Designing a minibinder against NADH dehydrogenase [ubiquinone] 1 alpha subcomplex assembly factor 3

The target, from Polymorphobacter arshaanensis: MRPKTRRAANASRRVPNALRRASSRMLKFEPQHTDALLVEGYAGRGFVVGGNVWPEGVLVSARAVWALTALDCDAFTALETAEPAIELVLIGTGSTMQRPDLALLKALQAKGWATEFMDSRAAARTYNVLVNEGRHVAAGLLAT

The starting binder: SRAERLFATLVRVALLQMADFFENYPELATDEQRATARDVRDNPKRYTIEEMRAIVDEMWALAQ

Every structure and outcome described here is a computational prediction, not a measurement.

1. The first mutation is R5G, in the binder's first helix, where Arg5 forms a salt bridge with the target's Glu87. The modelled interface deteriorates, so the starting design remains the running best. The binder shifts, the Gly5 backbone hydrogen-bonds to target Arg135, and binder Thr9 hydrogen-bonds to Glu87. These bonds apparently cannot make up for the lost charge pair, and glycine may also loosen the helix.

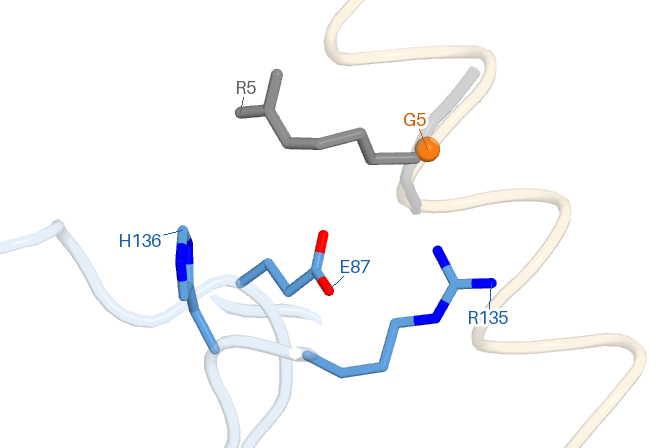
R5G near target Glu87, Arg135 and His136, with the old side chain in gray, the new one in orange and target residues in blue. Throughout, dashed lines are the polar contacts of just the one model drawn; the description keeps to bonds found in a majority of the models.

2. R2E reverses the charge of binder Arg2, which lies against target Glu87 and hydrogen-bonds to the backbone of Gly112. The modelled interface deteriorates sharply, and the mutation is dropped. Glu2 finds no stable partner, and the binder moves, losing Arg5's salt bridge and Thr9's packing against target Arg135. Repulsion from Glu87 is a likely cause.

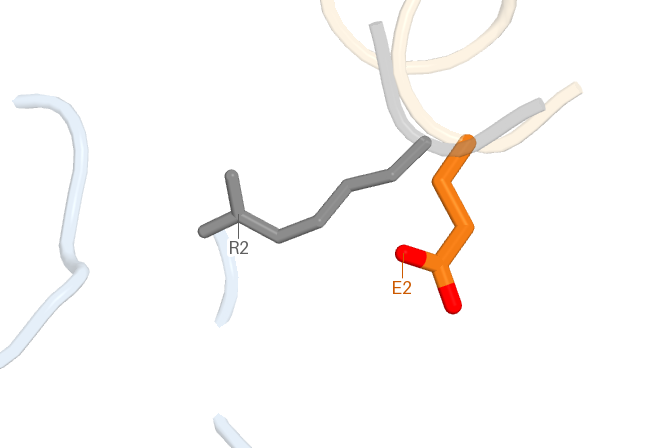
R2E, with the old binder overlaid on the new pose and no target residue near enough to draw.

3. L16F/D20E lengthens two side chains in the first helix. Binder Leu16 rests on Thr126 and Val129 of a target helix, while Asp20 pairs with nearby Arg125. A large deterioration of the modelled interface follows, and neither mutation is kept. The variant cannot be placed with confidence. Crowding is plausible, but the two effects cannot be separated.

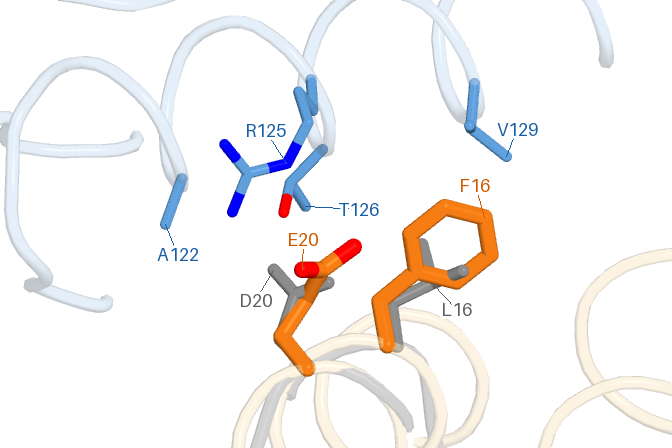
L16F/D20E overlaid on the earlier pose, beside target Ala122, Arg125, Thr126 and Val129.

4. L16W changes only the leucine that touches target Thr126 and Val129. The modelled interface deteriorates heavily, leaving the running best unchanged. Again no reliable pose emerges. The indole ring is probably too bulky for a spot that accommodates leucine.

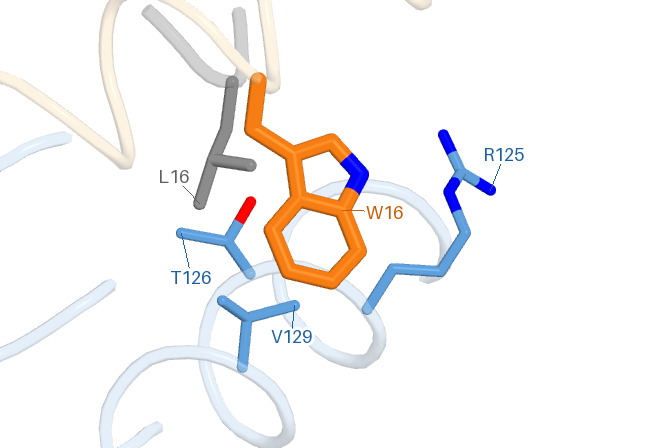
L16W overlaid on the earlier pose, beside target Arg125, Thr126 and Val129.

5. D20W/D57R replaces binder Asp20, the partner of target Arg125, and third-helix Asp57, which has no consistent target contact. The modelled interface improves, and this variant becomes the running best. In a shifted pose, Trp20 lies across target Arg125, Thr126 and Val129, while Arg57 has no lasting contact. Binder Arg12 now packs against target Arg135, and Gln17 hydrogen-bonds to Thr126. A broad ring may suit this surface better than a salt bridge, although the trial isolates neither mutation.

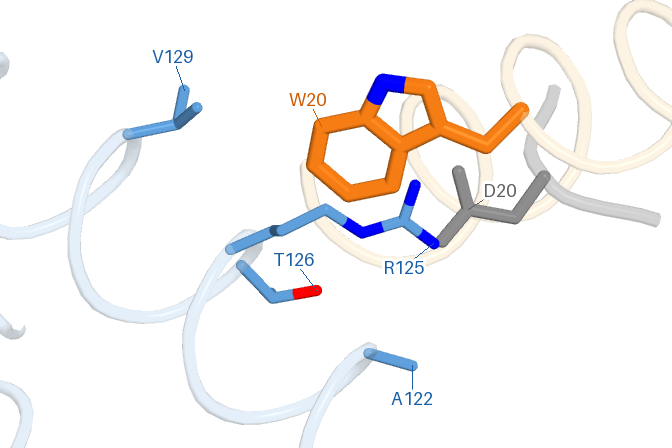
D20W with target Ala122, Arg125, Thr126 and Val129.

6. L16K puts a positive charge where binder Leu16 meets target Thr126 and Val129. The modelled interface deteriorates greatly, so leucine stays. The binder adopts a different pose, with Lys16 bridging to target Asp119. This suggests that the largely nonpolar patch is a poor home for a charge.

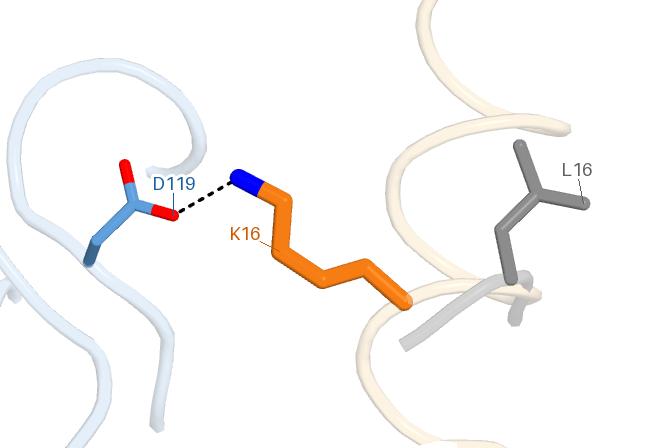
L16K with target Asp119, the old binder overlaid on the new pose.

7. V13L/W20I enlarges binder Val13, which touches target Thr126, and shrinks Trp20, which covers Arg125, Thr126 and Val129. The result is a steep deterioration of the modelled interface, and both are discarded. No dependable pose is found. Leucine may crowd the middle of the interface, isoleucine may cover too little, or both.

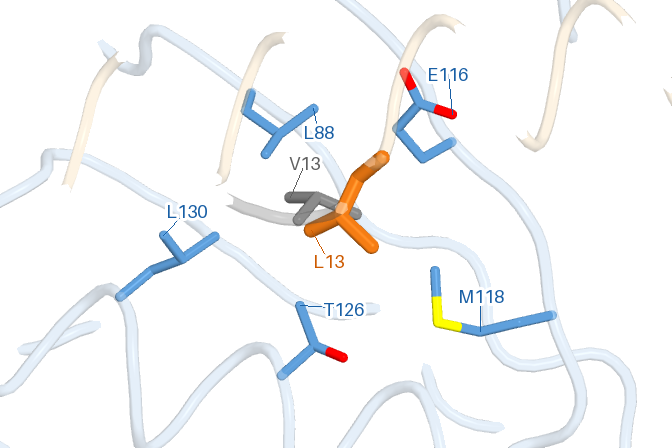
V13L with target Leu88, Glu116, Met118, Thr126 and Leu130.

8. L6Y/R12M alters binder Leu6, which touches target Ala114, and Arg12, which packs against Leu130, Glu133 and the like-charged Arg135 and forms a salt bridge with Glu133. The modelled interface deteriorates, and the running best stands. Tyr6 still touches Ala114, and Met12 packs against Leu130 and Glu133 without the salt bridge. Binder Trp20 reaches target Ala122, but Arg2 loses its bond to Gly112. The missing charge pair may matter, though tyrosine could also contribute.

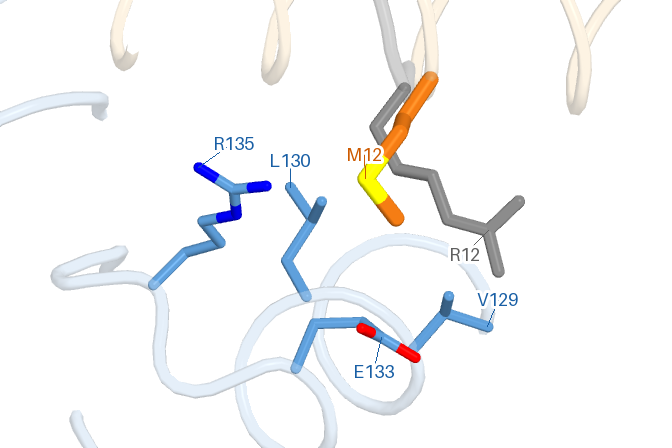
R12M with target Val129, Leu130, Glu133 and Arg135.

9. Q17N shortens binder Gln17, which hydrogen-bonds to target Thr126, by one methylene. Here the modelled interface deteriorates, and glutamine is retained. Asn17 only grazes target Met118 and Thr126, and binder Arg12 loses its packing against Leu130, Glu133 and Arg135. The shorter amide probably cannot span the gap.

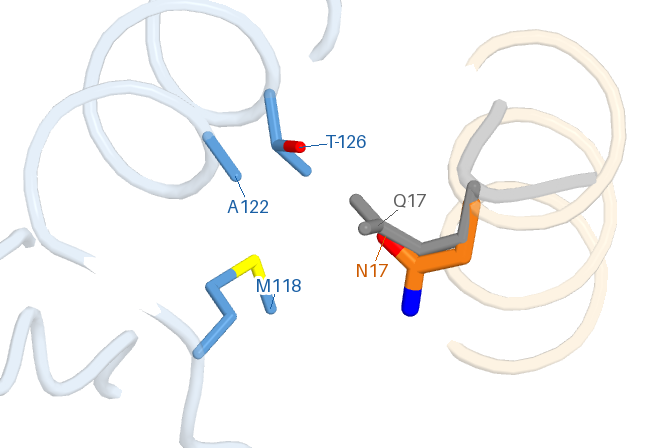
Q17N with target Met118, Ala122 and Thr126.

10. Q17Y gives the same position an aromatic ring in place of the amide bonded to target Thr126. The modelled interface deteriorates severely, and the mutation is set aside. The binder's placement becomes uncertain. Together with the previous trial, this suggests that the site needs reach without much bulk.

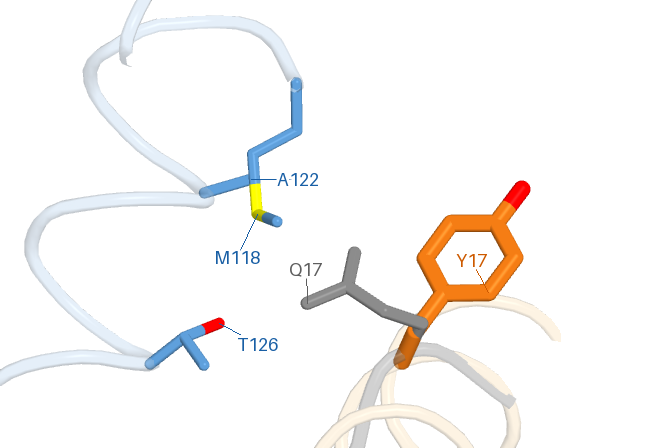
Q17Y overlaid on the earlier pose, beside target Met118, Ala122 and Thr126.

11. R12Q neutralizes binder Arg12, which lies against target Leu130 and Arg135 and pairs with Glu133. A marked deterioration of the modelled interface keeps arginine in place. Gln12 touches Leu130 and hydrogen-bonds to Glu133 and Arg135. Both neutral replacements tried here lose the salt bridge, so that bridge seems to outweigh any repulsion from Arg135.

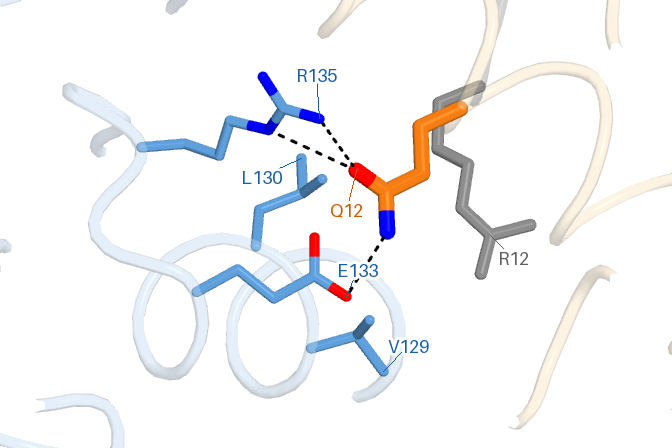
R12Q with target Val129, Leu130, Glu133 and Arg135.

12. L10H replaces binder Leu10, which packs against Leu88 and Glu116 on the target's strands. The modelled interface improves, and His10 joins the running best. Histidine keeps that packing and adds a hydrogen bond to Glu116, although binder Thr9 loses its packing against target Leu130 and Arg12 against Arg135. The ring likely suits this mixed surface because it can both cover a leucine and donate a hydrogen bond to a carboxylate.

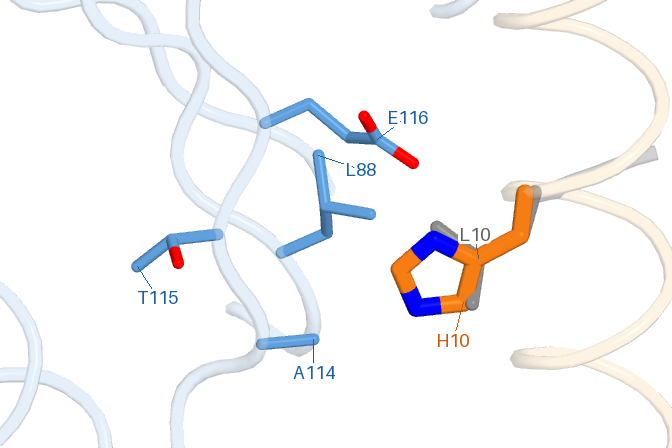
L10H with target Leu88, Ala114, Thr115 and Glu116.

13. A8S adds a hydroxyl to binder Ala8, which only brushes target Arg135. With it the modelled interface improves, so Ser8 is carried forward. Serine hydrogen-bonds to Arg135, and binder Arg12 packs against that residue again. In the third helix, binder Arg53 gains a salt bridge to target Glu116 and a hydrogen bond to the Thr115 backbone. The small polar group may help seat the whole binder.

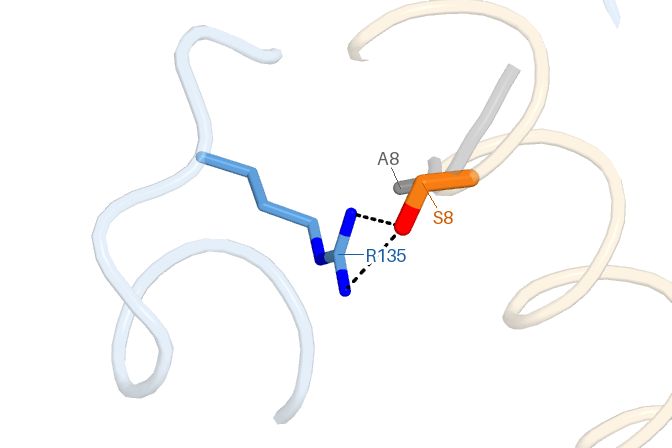
A8S with target Arg135.

14. R53E/R57Q removes two positive charges from the binder's third helix. Arg53 engages target Thr115 and Glu116, while Arg57 now rests on Phe117, close to the like-charged Arg99. The modelled interface deteriorates substantially, and both arginines stay. Neither new residue holds a target contact. As the pose shifts, binder Leu6 and Val13 gain packing, but Gln17 leaves target Met118 and Glu23 loses a salt bridge with Arg125. Repulsion between Glu53 and Glu116 is plausible, though lost packing at position 57 may contribute.

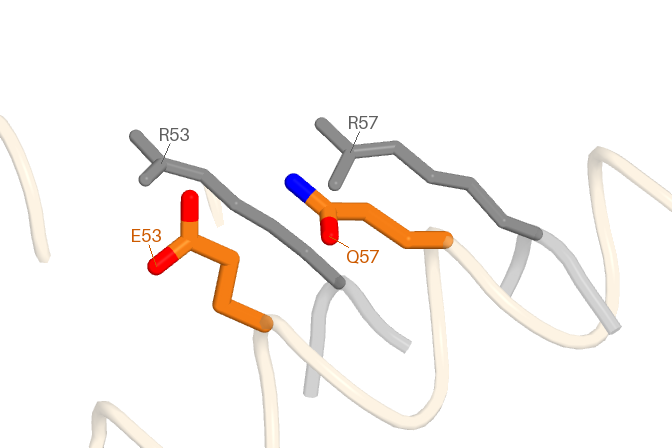
R53E/R57Q, with the old binder overlaid on the new pose and no target residue within drawing range.

15. S8T/V13L adds a carbon each to binder Ser8, bonded to target Arg135, and Val13, now against Glu116. The modelled interface deteriorates strongly, and the pair is rejected. Thr8 keeps the hydrogen bond, and Leu13 touches both Glu116 and Thr126. Binder Leu6 and Leu16 gain packing, but His10 loses target Leu88, Arg12 its packing on Arg135, and Arg53 its bond to Thr115. Leu13 may wedge its neighbours away, consistent with trial 7, but it is never tested alone.

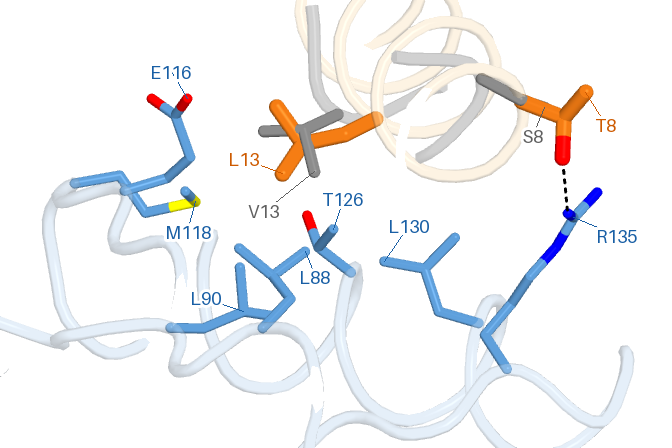
S8T/V13L with target Leu88, Leu90, Glu116, Met118, Thr126, Leu130 and Arg135.

16. S8E/L16N changes binder Ser8, the partner of target Arg135, and Leu16, which sits on Thr126 and Val129. The modelled interface deteriorates by a wide margin, and the running best holds. Despite its opposite charge, Glu8 hardly meets Arg135. Asn16 touches Val129 and makes a backbone hydrogen bond with Arg125. Binder Val13 gains Thr126, while Arg12 stops packing against Arg135. The loss of serine's bond or of leucine's nonpolar cover could explain the result.

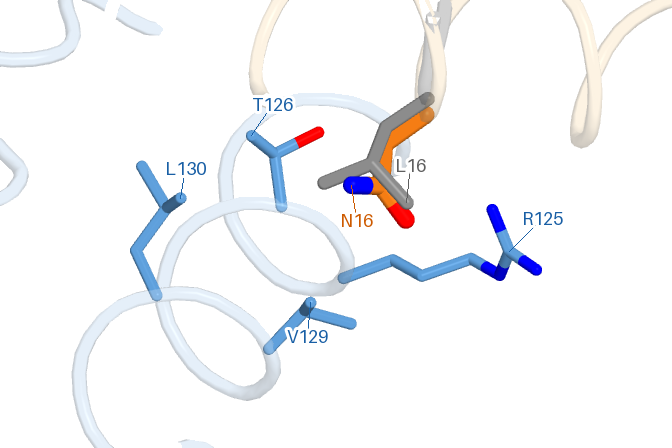
L16N with target Arg125, Thr126, Val129 and Leu130.

The best design overall comes from trial 13 and carries A8S/L10H/D20W/D57R. Its modelled interface is confidently predicted and greatly improved over the start.

Its sequence: SRAERLFSTHVRVALLQMAWFFENYPELATDEQRATARDVRDNPKRYTIEEMRAIVREMWALAQ

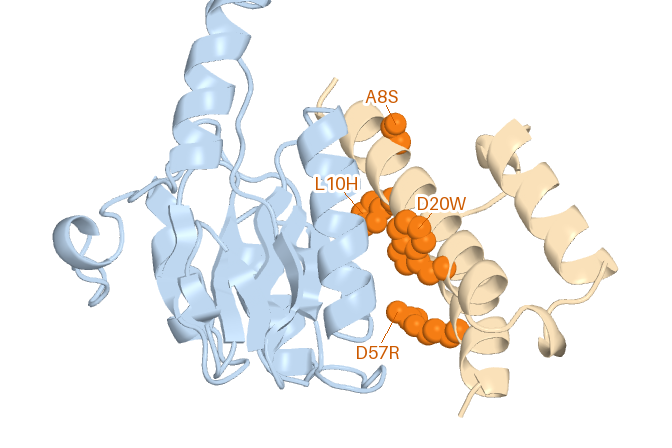
The final complex, with the target in pale blue, the binder in pale orange and side chains that differ from the start as orange spheres.

The predictions favor a binder whose first helix carries most of the interface. They favor arginines at binder positions 2 and 5, near target Gly112 and Glu87, and at 12, opposite Glu133. Polar residues need a suitable size: serine at 8 for target Arg135, histidine at 10 for Leu88 and Glu116, and glutamine at 17 beside Met118 and Thr126. Along the target helix, the models prefer leucine at 16 against Thr126 and Val129. Paired mutations give weaker support to valine at 13, tryptophan at 20 across Arg125 and Val129, and third-helix arginines at 53 and 57, facing Glu116 and Phe117.

The predictions disfavor acidic side chains facing target Glu87 and probably Glu116, and neutral ones at binder position 12. They also argue against a large ring or a positive charge at 16, a shorter or much bulkier residue at 17, and possibly extra bulk at 13.